Q: The target is a lysozyme from the octopus family, Octopodidae: MLKQLTVLAVLFITCLAAKRKFAGGPIPQDCLECMCQVESNCSVTLCKHGTGCGYFHLTFEEWIECGRLFGSWQKCANDLKCSSNCVQLYVVLYNYRCGVHTCEHFARTFNGGPENCQEDSTLPYWRKISKCLKYQ

The starting design is a nanobody: QVQLVESGGGLVQAGGSLRLSCAASGFTSNYYVVAWYRQAPGKEREWVAAINIATGITKYADSVKGRFTISRDNAKNTVYLQMNSLKPEDTAVYYCYVLYLNEYWGQGTQVTVSA

In silico complex, binder last:
């Protein structure tokens, strides 16, 4: 019985680590889930220059700033871990204007950019995220 | 595996300078961000500065802009925080932070600025 509990605890811990859908960082997983849903219905997309691509509508320029992960914008943008890592990196670099570490401020920073995270233009995006979080 | 080794903290008089170092290892590429955070007693952790290792983009909190400089020595795989014109308000534990598919924290180094 104690050996079975130890094995189950180890398997449960490893299973929980494998269940983390998005990259780690300052943005919580439930926040990233809702950003994913609002951006793309959490689905892969076709990539076209001049627009965002993939799960988080990652632009080519955002992918470059993220360090050109996976060597391909299309591959990274359409991978949950890679694209969410780019979102995490973005807010570490650019959430300084808002200075607040909440899902609202992270989402508004990603949506509006470093200079516009407090602008009214980011509120429609945040309202969609906020609605999604209520049903989590 | 990622390892972070911080150094350079200490006691300094107001107006003085210190240089913090963060030696980072275990990365296969320049696919990460290094940041410095600080935490004063009884206060929340505060973002100070960040550098994107792959692009060289640097950013600073308004409270340190013009006084602190973040930089990297690629040959040594080390990130520096040069802190000039130090004030008593800069007194805190300073943490090196690396973001690469997950977040990694150093153990912290104490900076004390006396009046």

How does it sit on the target?

A: All structures and binding outcomes here are computed predictions, not assay measurements. Numbering is sequential along each chain, with no antibody scheme.

Binder V33, Y97 and L99 cover a helical patch around target L89 and V92. Framework W47 hydrogen-bonds to the backbone of target V92, while binder K59 lies against target L93, Y94 and Y96. Other CDR2 residues gather around target E65, and L101 in CDR3 pairs its backbone with that of target G24.

Q: What does the first trial, L101Y/N102D in CDR3, do?

A: It is predicted to be helpful and becomes the baseline, the design on which further mutations are made. Binder N102 only grazes the target, whereas D102 forms a salt bridge with target R20. Binder Y101 keeps the backbone bond to target G24 and still rests on N85, while its other backbone bond moves from N85 to R20. Either mutation could contribute.

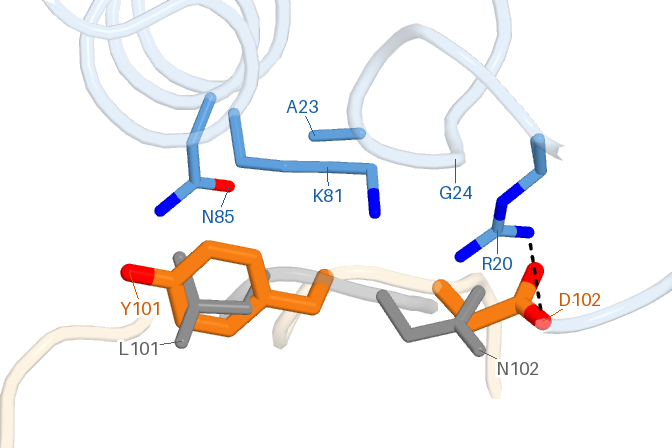
L101Y/N102D beside target R20, G24 and N85, with old side chains gray, new ones orange and target residues blue. In every panel, a dashed line is a polar contact in that particular model; a bond that most other predictions lack is treated as absent in the text.

Q: How about Y31V/N52K, in CDR1 and CDR2?

A: The pair is predicted to be harmless, with no gain, so the baseline stays. Like the tyrosine, binder V31 touches target G67 and L69. Binder K52 keeps the asparagine's bond to the target E65 backbone and adds one to C66, to no net benefit.

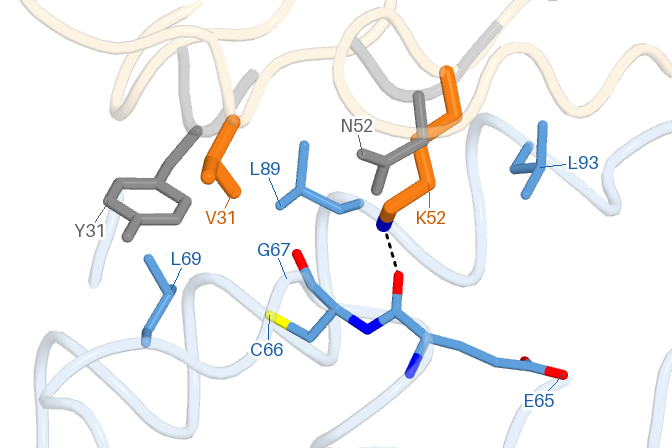
Y31V/N52K with target E65, C66, G67 and L69.

Q: And Y32W/T55L, in the same loops?

A: This too is predicted to be harmless, and is not kept. Either ring at binder position 32 only skims target L89. Binder L55 meets target I64 and E65 more fully than threonine does, but that seems to matter little.

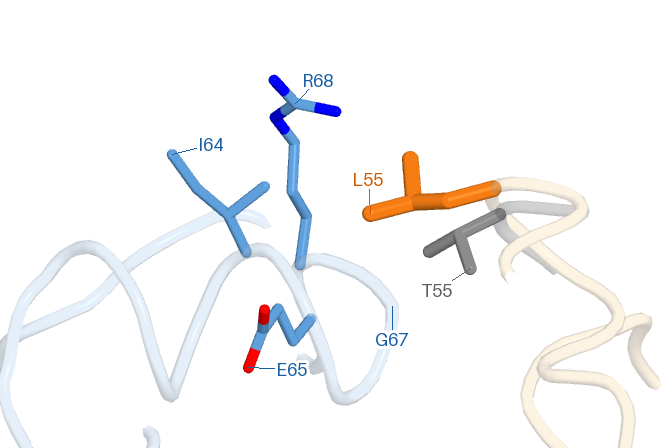
T55L near target I64, E65 and G67.

Q: What happens with L99W in CDR3?

A: It is predicted to be very harmful and is dropped. Binder L99 nestles among target P26, Q88, L89 and V92, but with tryptophan the nanobody cannot be placed reliably. The large ring is probably too bulky for that space.

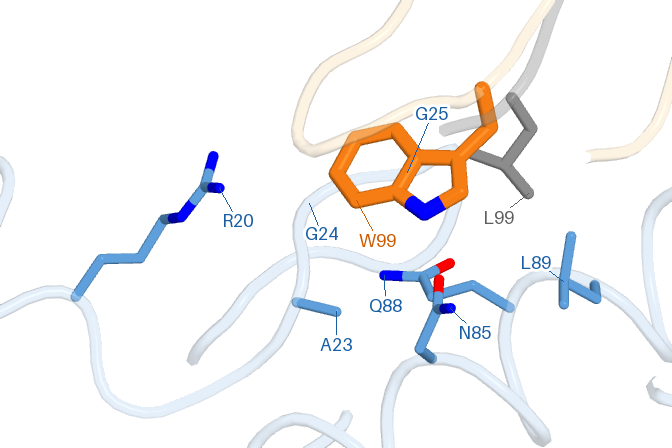
L99W laid onto the baseline pose, with target G24, G25, Q88 and L89.

Q: What of K59L/D102W, in CDR2 and CDR3?

A: This pair is also predicted to be very harmful, so the baseline stands. It removes the lysine lying along target L93, Y94 and Y96, and the aspartate paired with target R20. No dependable binding arrangement emerges, and either substitution might be responsible.

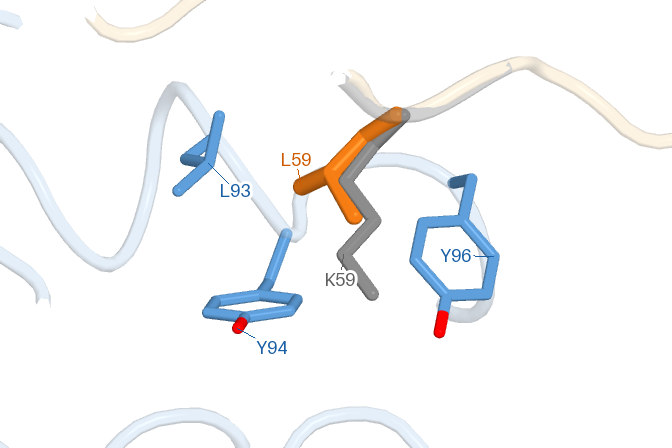
K59L laid onto the baseline pose, with target L93, Y94 and Y96.

Q: How does Y31N in CDR1 fare?

A: It is predicted to be helpful and joins the baseline. The tyrosine touches target G67 and L69, while the smaller, polar asparagine touches only L69. These contacts do not explain the gain.

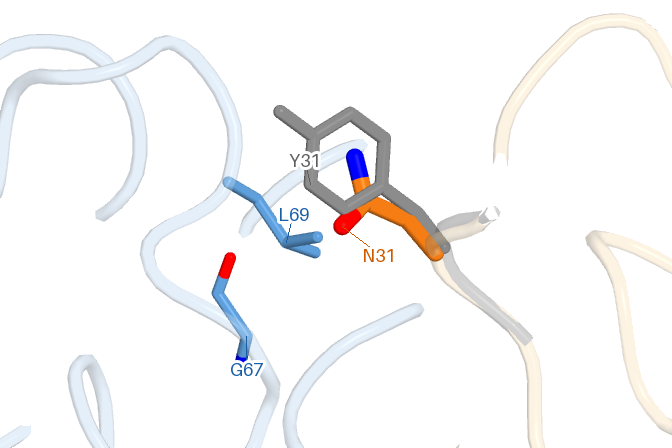
Y31N beside target G67 and L69.

Q: What comes of T55S/Y101V?

A: The trial is predicted to be harmful, and neither mutation stays. Binder S55 gains a hydrogen bond to the target E65 backbone. Binder V101 keeps its backbone bonds but loses the tyrosine's contacts with target A23, K81 and N85, plausibly because valine is too short.

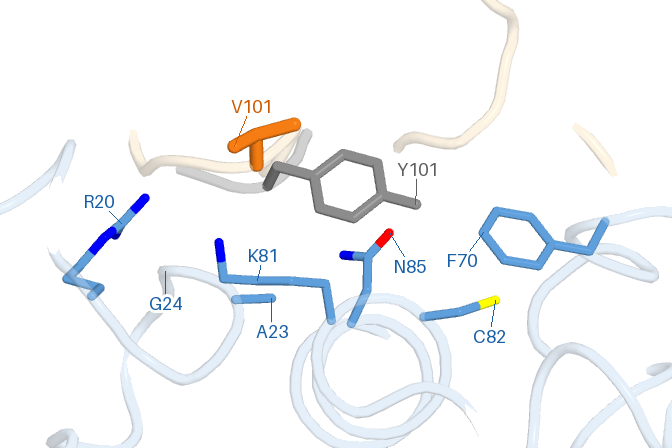
Y101V with target A23, G24, K81 and N85.

Q: And I57L/Y101I?

A: Also predicted to be harmful, this pair is set aside. In CDR2, L57 holds on to target L93 but lets go of E65. Binder I101 retains only the backbone bond to target G24. Both positions lose contact, so the cost may be shared.

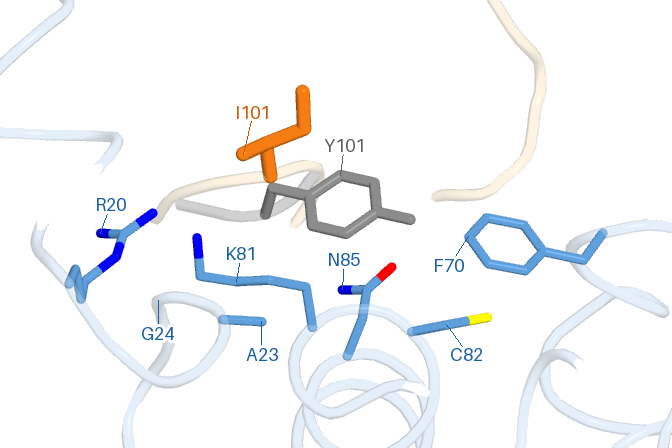
Y101I with target R20, G24, K81 and N85.

Q: What about K59F/Y101Q?

A: It is predicted to be very harmful and is discarded. Binder F59 reaches target L93 and Y94 but, unlike lysine, misses Y96, and nearby binder I57 loses target E65 and L93. Of the tyrosine's contacts, binder Q101 preserves just the backbone bond to target G24. The interface appears to loosen in both CDR2 and CDR3.

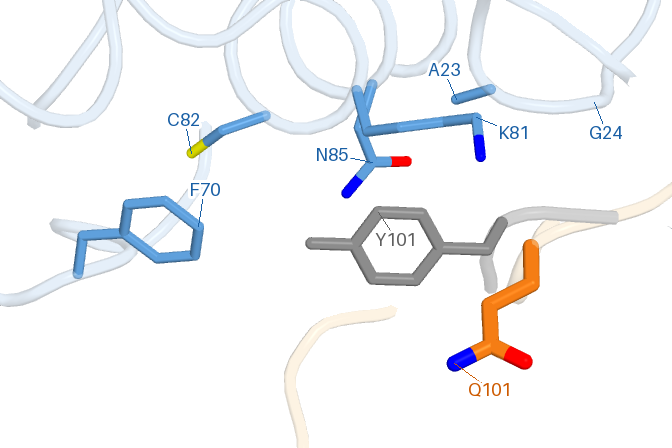
Y101Q with target A23, G24, K81 and N85.

Q: How does L99V turn out?

A: This mutation is predicted to be harmless, leaving the baseline as it is. Valine gives up target P26 but still covers Q88, L89 and V92, and framework Y37 gains a hydrogen bond to target H101. A smaller aliphatic side chain seems sufficient here.

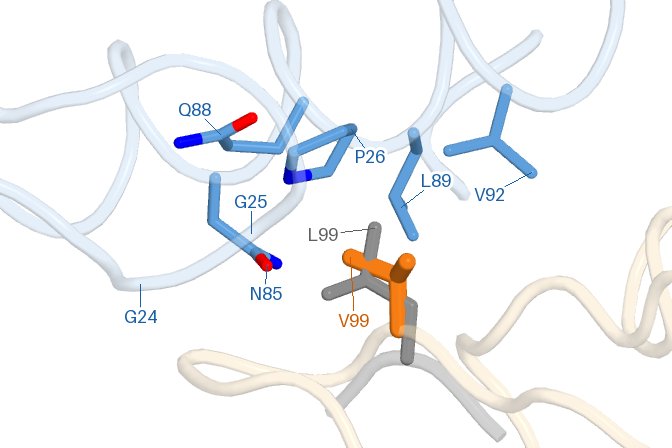
L99V among target P26, Q88, L89 and V92.

Q: What does T55K/Y97L do?

A: Together they are predicted to be harmless, and are not carried forward. Where threonine hardly reaches the target, binder K55 forms a salt bridge with target E61 and leans on I64 and E65. In CDR3, L97 largely loses the tyrosine's contact with target V92. The effects may cancel, or both may be small.

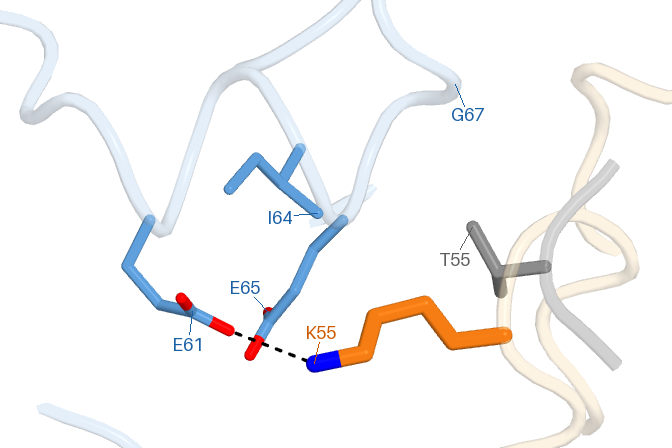
T55K with target E61, I64 and E65.

Q: And I57K?

A: It is predicted to be harmless, so the baseline keeps isoleucine. Lysine stays against target L93, turns the E65 contact into a salt bridge and hydrogen-bonds to target Y94. The cost of drawing a charge out of water may offset those bonds.

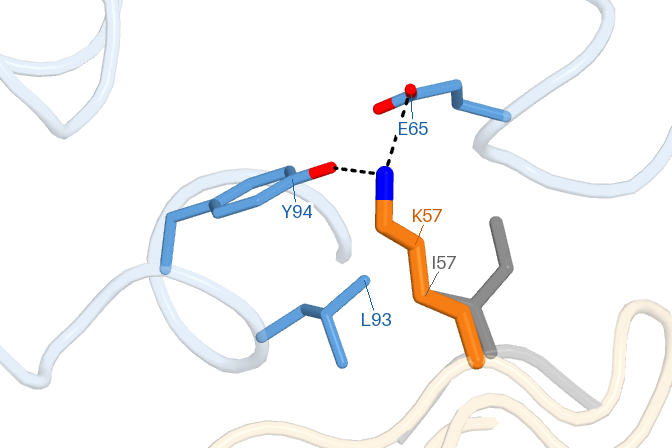
I57K with target E65, L93 and Y94.

Q: What is the result of D102E?

A: The longer acid is predicted to be harmless, and aspartate stays. Glutamate preserves the salt bridge to target R20 and also rests against that residue, which suggests that the pairing tolerates either length.

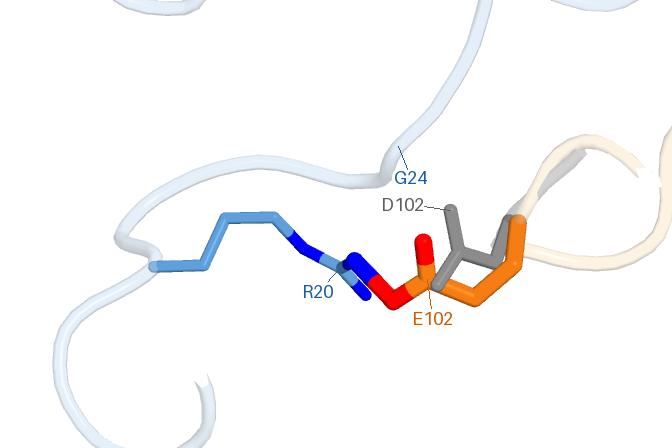
D102E beside target R20 and G24.

Q: How about Y101L?

A: Restoring the original leucine is predicted to be harmful, so tyrosine remains. Leucine keeps target G24 and N85 but loses A23, K81 and the backbone bond to R20, while binder L99 loses target P26. This lone mutation shows that the tyrosine itself matters, probably because its ring spans more of the surface.

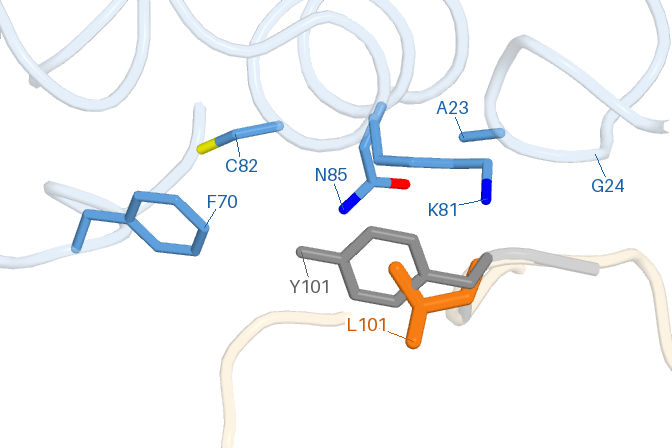
Y101L with target A23, G24, K81 and N85.

Q: What about A50M/T55V in CDR2?

A: The combination is predicted to be harmful and is left behind. Binder M50 touches target L93 as alanine does, and binder V55 stays as peripheral as threonine. However, binder W47 loses its bond to the target V92 backbone and its contact with N95, and binder V33 also loses target V92. Methionine may crowd these neighbours, though the trial does not isolate it.

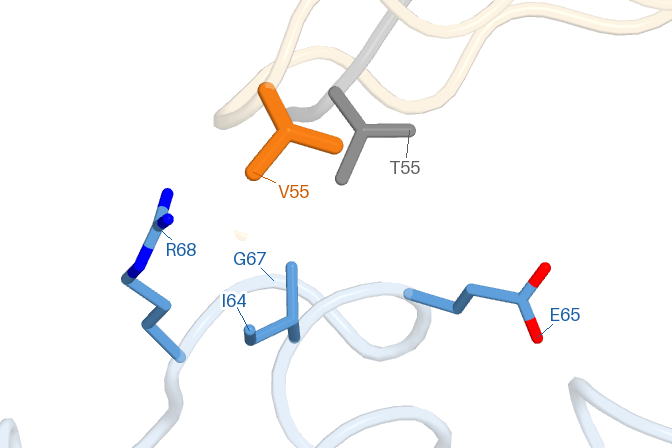
T55V near target I64, E65, G67 and R68.

Q: And L99V/Y100Q in CDR3?

A: This pair is predicted to be helpful and becomes the baseline. Binder V99 again releases target P26 while keeping Q88, L89 and V92, and binder Y37 again bonds to target H101. Binder Q100 brushes target N85, where tyrosine has no lasting contact. Binder V33 gains target L93, and binder T55 gains target E65. Since L99V alone is neutral, Y100Q appears to matter, by itself or with the valine, perhaps by changing how the loop settles.

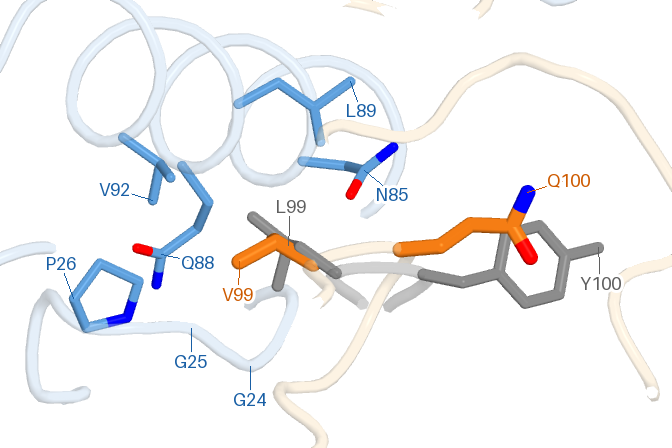
L99V/Y100Q with target N85, Q88, L89 and V92.

Q: Which design is best overall?

A: The one carrying Y31N/L99V/Y100Q/L101Y/N102D, which is predicted to be far better than the start and has a confidently modelled interface: QVQLVESGGGLVQAGGSLRLSCAASGFTSNNYVVAWYRQAPGKEREWVAAINIATGITKYADSVKGRFTISRDNAKNTVYLQMNSLKPEDTAVYYCYVVQYDEYWGQGTQVTVSA

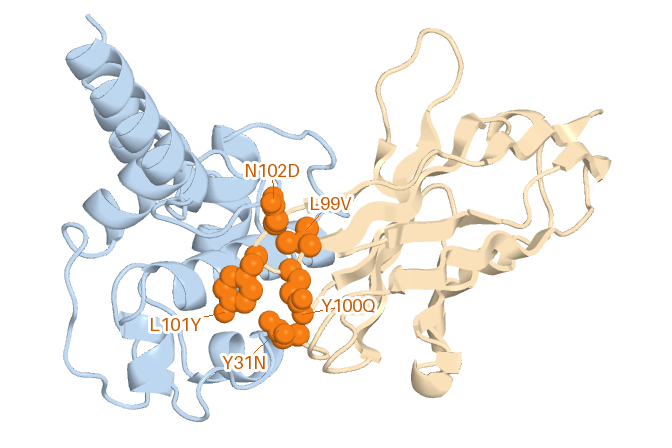
The whole final complex, with the target pale blue, the binder pale orange and side chains that differ from the start as orange spheres.

Q: What does this target want from a binder?

A: The predictions favor a close hydrophobic fit over target L89, V92 and L93, supplied by binder V33, W47, A50 and a leucine or valine at 99. In CDR3 they favor tyrosine at 101, lying against target K81 and N85 with its backbone bonded to G24, and an acid at 102 facing target R20. They also favor asparagine at binder position 31, and glutamine at 100 alongside V99.

The changes to avoid are tryptophan at binder position 99 and smaller side chains at 101. Replacing binder K59 or enlarging A50 also looks risky, although that evidence comes only from paired mutations. Extra hydrogen bonds or salt bridges from CDR2 to the region around target E61 and E65 bring no predicted gain in these trials.